Substitutions in a minibinder against an SMI1/KNR4 family protein

The starting design was a 65-residue minibinder that lay with two helices against a largely loop-built surface of its target, an SMI1/KNR4 family protein from Actinomycetes. All structures and binding effects here were predicted by computation, and none was measured.

Target sequence: MPISGPEVDSWIDEMSHLASQFVARFEVTYGFPPDEHYVSRVADSGGRNALATALGGAVARDLIDFYSRVAQVSLPDVGPGFFVDEAECVVEGLRGAQPTQVSSVSNRTIVVFGSDGGGALFAADCQTGEIVRLDGGSLVGNIYEAAESGVQVIARDVEGFMQFLYREMLRQTPADD

Starting binder sequence: SKLDERKQRAELRKFLRKQGLTKFQKRLINQAFDDFTKELVANNGGEVTREQFEEFLADVRKDIQ

Backbone model:
């Protein structure tokens, strides 16, 4: 299912609100100052258009829809830290800066679009639309070689990944009481 | 402890930000730290000492050179 623009806009607002709450109580909770946390909106369609061109219009359509509204996500102190790269960086990944294939029990063609603070990668499967977390593997050329345990499906699609991040924000945000 | 790990991860992130590294290089170092932490937790009952963290940073500094 395509992600609607209003749905992504609402998600940006909700995530930004939760990030502000998290930051506001971080130092009291943990005893040292937080880094910057943000969910940024695009200023124009340049990144989205570059990504659509690089992908050839075939797969990961949800990522293109997502990047029509979201510039990047940086939540460095939430759990291990969660990061969603700018569309231009995703394009650089496709052109050699990131793996484009996973070699494991099941082979996957992927688009890396983010990471966590422990070095895991977030990628979309070009065939299924699933979002995978890649951890503990080795990069051999453009191939991410991993054991089965190093490839985890964390969401059915980009909308599911947005909900995954939302749930992580809720879980990590200190209780108001 | 969880608090110490959170602080060390924040320090590592800030250290790497200053080094002019690519996103991929930063991710490799973060993975190495994560592996380092898990190994020490398994061996020492759950703590990365300040000295061990400083040694990790020193090793990273050498590798960046």
């Amino acid at each position: 299912m395509p992600i609607s623009g209003p749905e992504v806009d609402s998600w940006i607002d909700e995530m930004s609100h939760l990030a502000s709450q998290f930051v506001a109580r971080f130092e009291v909770t943990y005893g040292f100052p937080p880094d910057e946390h943000y969910v940024s909106r695009v200023a124009d369609s340049g990144g989205r258009n570059a990504l659509a061109t690089a992908l050839g219009g075939a797969v990961a359509r949800d990522l293109i829809d997502f990047y029509s509204r979201v510039a990047q996500v940086s939540l460095p102190d939430v759990g291990p830290g969660f990061f969603v790269d700018e569309a231009e960086c995703v394009v650089e990944g496709l052109r050699g800066a990131q793996p484009t294939q996973v070699s494991s029990v099941s082979n996957r063609t992927i688009v890396v679009f983010g990471s966590d603070g422990g070095g895991a990668l977030f990628a979309a499967d070009c065939q299924t639309g699933e979002i995978v977390r890649l951890d503990g593997g080795s990069l051999v050329g453009n191939i991410y070689e991993a054991a089965e345990s190093g490839v985890q499906v964390i969401a059915r699609d980009v909308e599911g990944f947005m909900q995954f991040l939302y749930r992580e924000m809720l879980r990590q945000t200190p209780a108001d009481d | 402890s969880k608090l110490d790990e959170r602080k060390q991860r924040a320090e590592l992130r800030k250290f790497l930000r200053k080094q002019g590294l690519t996103k991929f290089q930063k991710r490799l170092i973060n993975q190495a730290f994560d592996d380092f932490t898990k190994e020490l937790v398994a061996n020492n009952g759950g703590e990365v000492t300040r000295e061990q963290f400083e040694e990790f940073l020193a090793d990273v500094r050498k590798d960046i050179q």

On the binder's first helix, Arg6, Lys7 and Ala10 gathered around target Phe32, Arg9 reached the backbone of target Gly117, and Arg13 and Arg17 paired with target aspartates. On the second, Lys23 and Arg27 formed salt bridges with target Glu86 and Asp85, respectively, and Phe24 rested on target Leu139. Each mutant was built on the best design so far, the current lead, and compared with it.

The first mutant, D34N, was predicted to be neutral. Binder Asp34 had rested on target Gly118, close to the like charge of Asp135, whereas asparagine hardly reached either. Any relief from repulsion may have been offset by lost contacts, including binder Lys23's salt bridge. The starting design remained the lead.

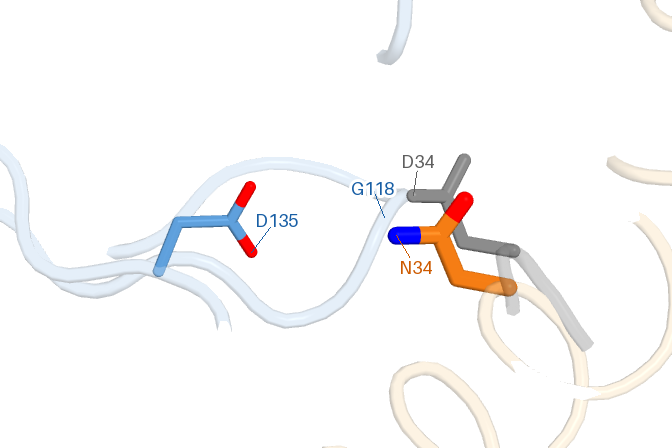
D34N beside target Gly118 and Asp135, with the old side chain in gray, the new one in orange and target residues in blue. The close-ups each come from a single predicted structure, whose polar contacts are dashed; only those that persist from model to model count as bonds in the text.

With Q31R, predicted affinity was much higher. Binder Gln31, on the second helix, had only grazed the target's glycine-rich loops. Arginine lay against Gly119 and Gly136 and hydrogen-bonded to the backbone of Gly137. Glycines leave their backbone accessible, which probably suited a long hydrogen-bond donor, and the positive charge may have helped near target Asp135. This mutant became the current lead.

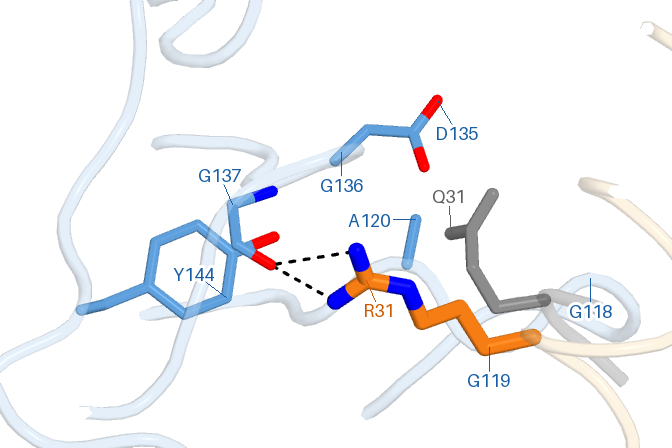
Q31R among target Gly118, Gly119, Asp135, Gly136 and Gly137.

L28D+N30H was predicted to be strongly deleterious, and no reliable binding arrangement emerged. In the lead's second helix, Leu28 had no consistent target contact and Asn30 only skirted target Gly117 to Gly119. Those sparse contacts did not explain the loss, and the pair alone could not show which substitution was responsible.

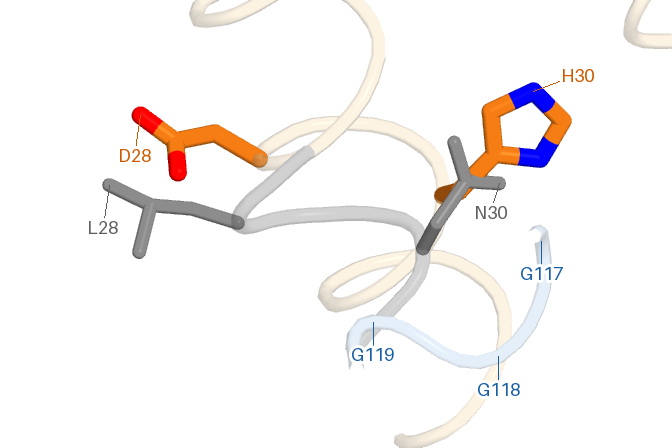
L28D+N30H, with target Gly117, Gly118 and Gly119.

R27H gave a much lower predicted affinity. Binder Arg27 had formed a salt bridge with target Asp85, hydrogen-bonded to Ser115 and lain against Leu121. Histidine touched Gly119, Ala120 and Leu121 but made neither polar link, presumably because it is shorter and mostly uncharged. Binder Phe24 also left its place against target Cys89, Glu92 and Ala97.

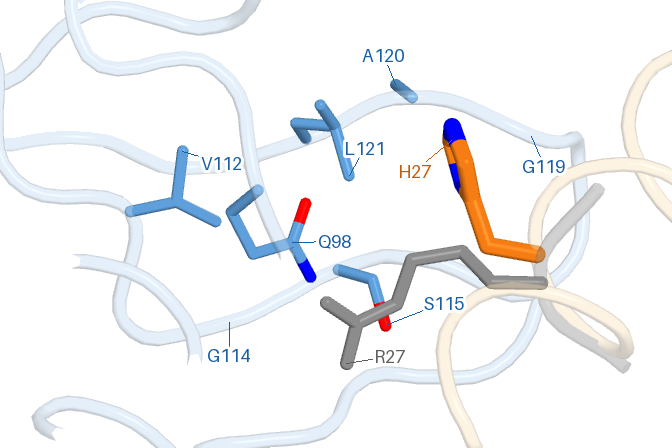
R27H near target Ser115, Gly119, Ala120 and Leu121.

For R9F+N30K, predicted affinity was also far lower, with no dependable model of the complex. Binder Arg9 had donated a hydrogen bond to the backbone of target Gly117, which a phenylalanine side chain cannot do. That was a plausible cause, although lysine at position 30, facing the same loop, could have contributed.

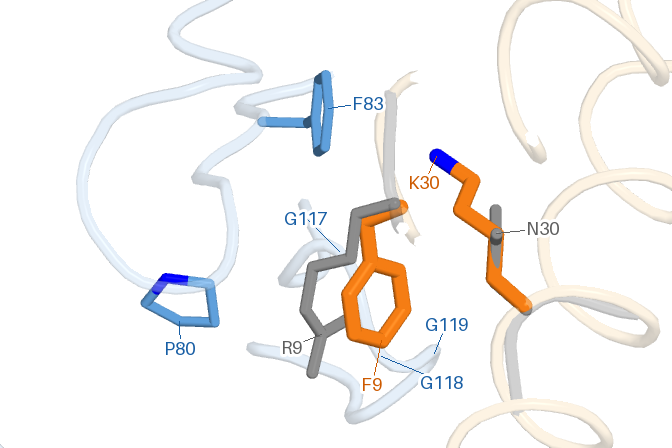
R9F+N30K laid onto the earlier design's pose, near target Pro80 and Gly117 to Gly119.

R17H+K23S was predicted to be highly deleterious and could not be placed confidently on the target. In the lead, binder Arg17 had paired with target Asp35, while Lys23 bridged to Asp85 and Glu86 and touched Cys89. Removing a positive charge from each helix probably cost too much attraction to this acidic surface, though the two effects could not be separated.

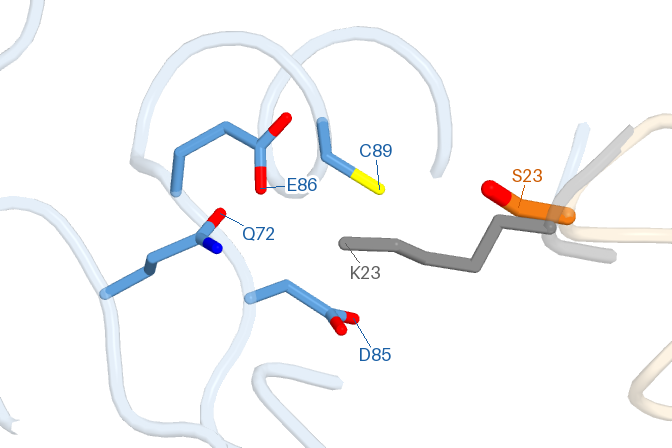
K23S from R17H+K23S, laid onto the earlier design's pose near target Asp85, Glu86 and Cys89.

N30T left predicted affinity about the same, and was not kept. Threonine settled against target Gly118, which asparagine had only brushed, but binder Arg31 lost its contacts with target Gly136 and Gly137. The changes may have cancelled, or Arg31's value may not have rested on those contacts alone.

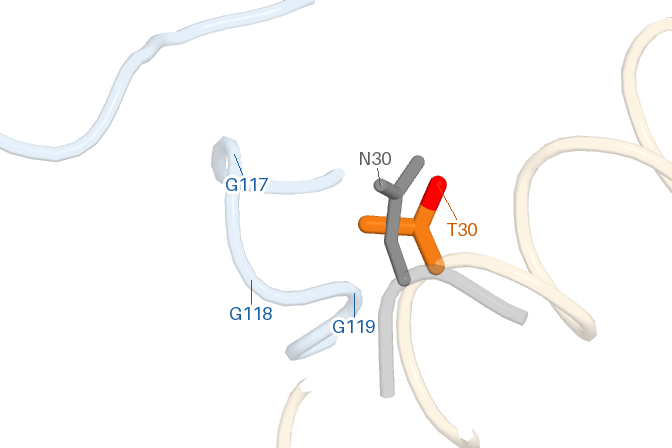
N30T beside target Gly117, Gly118 and Gly119.

The mutant N30H+F33H was predicted to be beneficial. Unlike asparagine, binder His30 hydrogen-bonded to the backbone of target Gly117. Binder Arg9 moved its own hydrogen bond from Gly117 to the backbone of Gly79, while lying against Gly117. Position 33 had no lasting target contact with either side chain. The new bonding offered a likely explanation, but neither substitution was tested alone, and both were carried into the new lead.

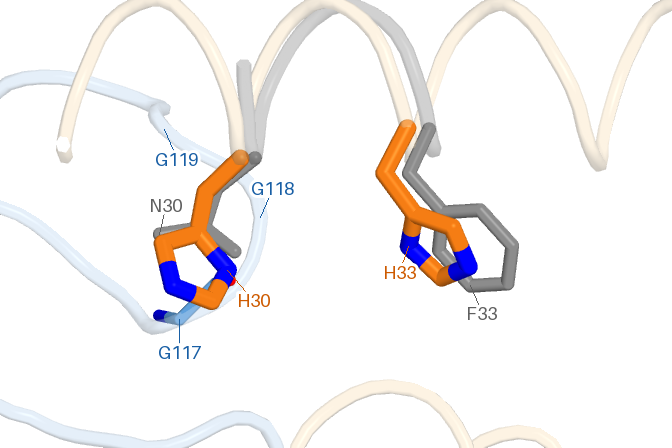
N30H+F33H, with target Gly117, Gly118 and Gly119.

Predicted affinity fell sharply with R9Y, which yielded no trustworthy bound structure. Binder Arg9 had lain along target Pro80 and Gly117 while bonding to Gly79. Tyrosine can donate a hydrogen bond, but its rigid, uncharged ring apparently could not replace a flexible, charged side chain between these loops. This made Phe9 the likelier culprit in R9F+N30K.

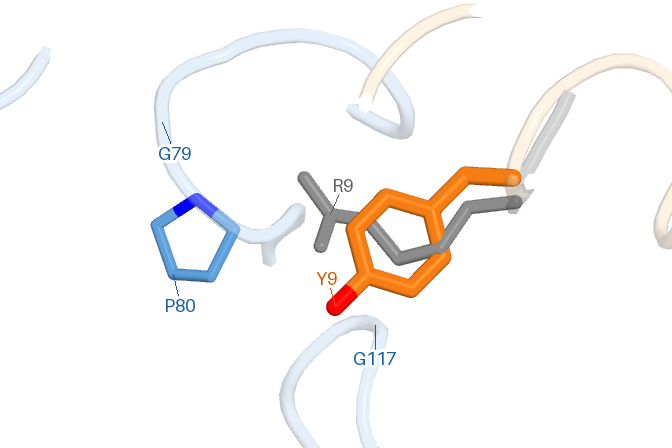
R9Y laid onto the earlier design's pose, near target Gly79, Pro80 and Gly117.

K2L+L28D was predicted to be deleterious. Neither binder position, one in the N-terminal loop and one in the second helix, held a target contact before or after, and Arg31 merely lost touch with target Gly136. The contacts thus explained little. Both mutants containing Asp28 fared worse, so aspartate may have destabilized the helix or brought unwelcome charge toward an acidic target, but it was never isolated.

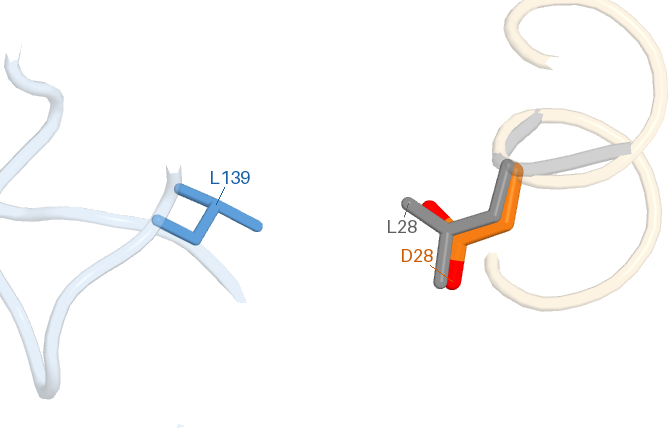
L28D from K2L+L28D, with target Leu139.

R13F made predicted affinity much lower and left the binder's placement uncertain. From the first helix, Arg13 had formed salt bridges with target Asp35 and Asp77, and had both lain against Pro76 and bonded to its backbone. Phenylalanine could supply none of those polar interactions, which most likely accounted for the loss.

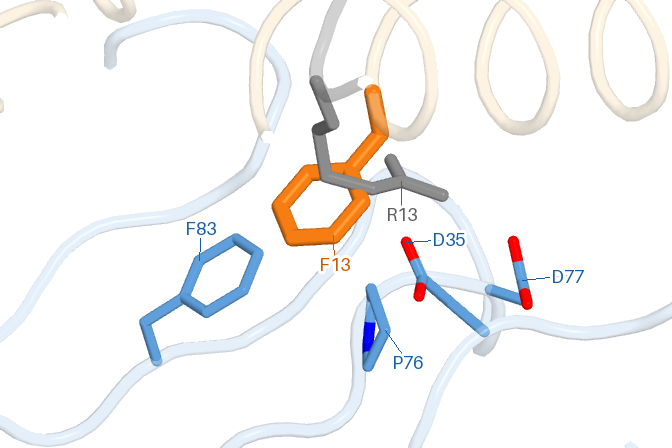
R13F laid onto the earlier design's pose, near target Asp35, Pro76 and Asp77.

K23E+R27Q was predicted to be severely deleterious. Binder Lys23 and Arg27 had both paired with target Asp85. Glu23 instead touched target Gln98, while Gln27 hydrogen-bonded to Tyr144 and the backbones of Gly119 and Leu134. These new bonds apparently could not make up for lost charge pairing, a reminder that fresh contacts need not mean a better design.

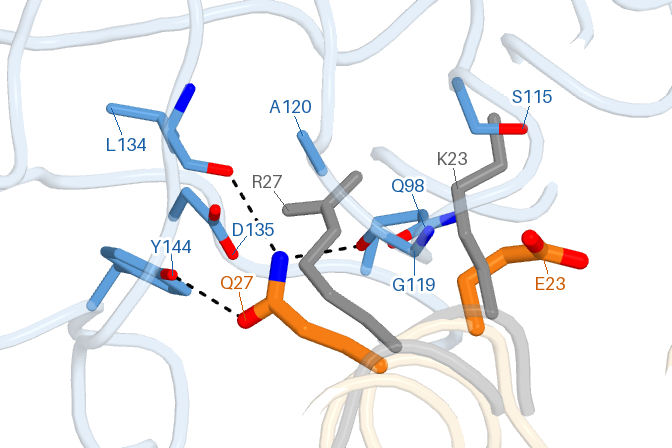
K23E+R27Q, with the old binder laid onto the new pose, near target Gln98, Gly119, Leu134 and Tyr144.

The substitution R17K was predicted to be neutral, and the lead stayed as it was. Binder Arg17's salt bridge with target Asp35 gave way to a glancing contact from lysine. That particular bridge therefore seemed dispensable, at least while the positive charge remained.

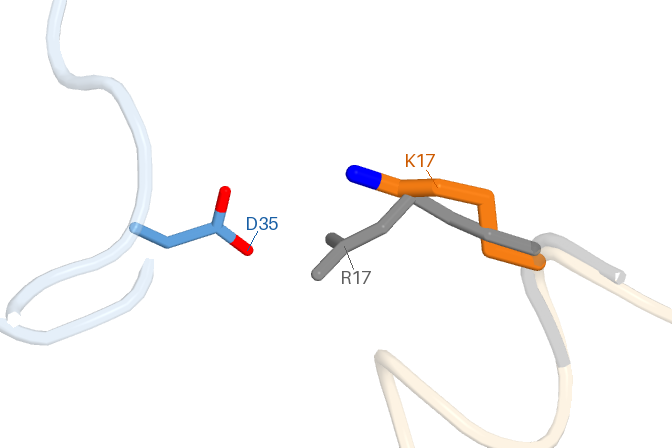
R17K beside target Asp35.

With K7V+R9L, predicted affinity dropped steeply, and no convincing complex was found. Binder Lys7 had rested on target Phe32, and the shorter valine may not have reached it. Leucine could not reproduce Arg9's bond to target Gly79. This agreed with the other replacements of Arg9, although Val7 could have shared the blame.

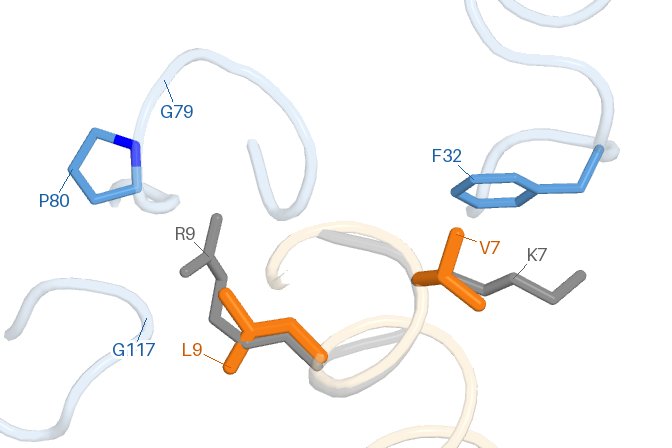
K7V+R9L laid onto the earlier design's pose, near target Phe32, Gly79, Pro80 and Gly117.

T22S made no appreciable difference to predicted affinity and was not adopted. Neither side chain engaged the target from the binder loop preceding the second helix, and both are small and carry a hydroxyl group.

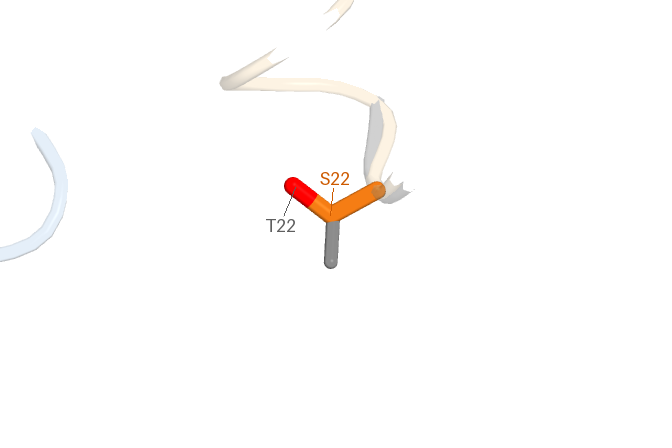
T22S, with no target residue close enough to be drawn.

K7R+F24E had a lower predicted affinity. Binder Arg7 kept lysine's contact with target Phe32. Phe24, however, had nestled against target Cys89, Glu92, Ala97 and Gln98, whereas glutamate made only a hydrogen bond to Gln98, and binder Arg27 lost its bridge to Asp85. Trading an aromatic ring for a negative charge beside Glu92 was the more probable cause, though it was not tested separately.

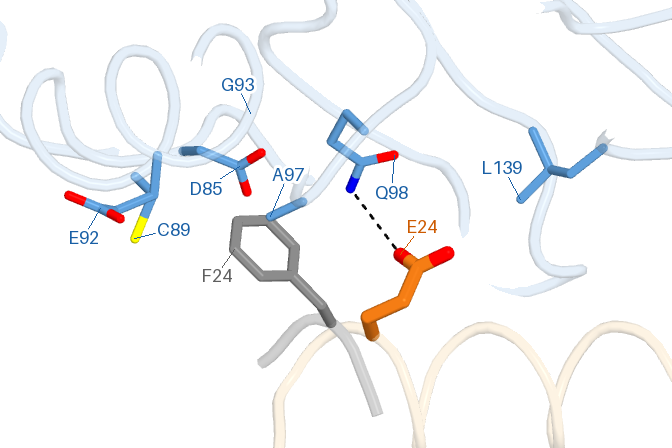
F24E from K7R+F24E, near target Asp85, Cys89, Glu92, Ala97 and Gln98.

The best design overall was Q31R+N30H+F33H, whose predicted affinity was much higher than that of the start. Its interface was modelled with confidence and also included a salt bridge from binder Lys38 to target Asp135.

Final binder sequence: SKLDERKQRAELRKFLRKQGLTKFQKRLIHRAHDDFTKELVANNGGEVTREQFEEFLADVRKDIQ

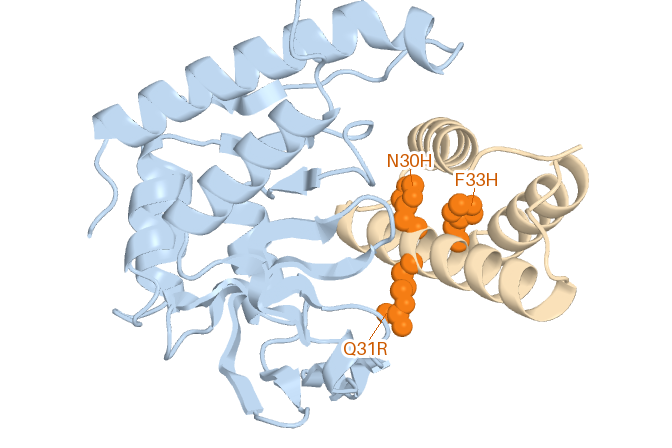
The final complex, with the target in pale blue, the binder in pale orange and the side chains that differ from the start as orange spheres.

For this target, the predictions favored long, positively charged side chains that reach acidic residues and exposed loop backbone. The clearest cases were binder Arg13 at target Asp35 and Asp77, Arg27 at Asp85 and Ser115, Arg9 between Gly79 and Gly117, and Arg31 at Gly136 and Gly137. Binder position 17 accepted arginine or lysine. Support for binder Lys23 near target Asp85, an aromatic ring at position 24, and histidines at 30 and 33 came only from paired substitutions. Binder Arg6 and Ala10 sat against target Phe32 but were never varied.

The predictions argued against replacing Arg9, Arg13 or Arg27 with the uncharged side chains tried, especially rings. More tentatively, they disfavored acidic residues at binder positions 23, 24 and 28, along the helix that faced the target's own negative charges.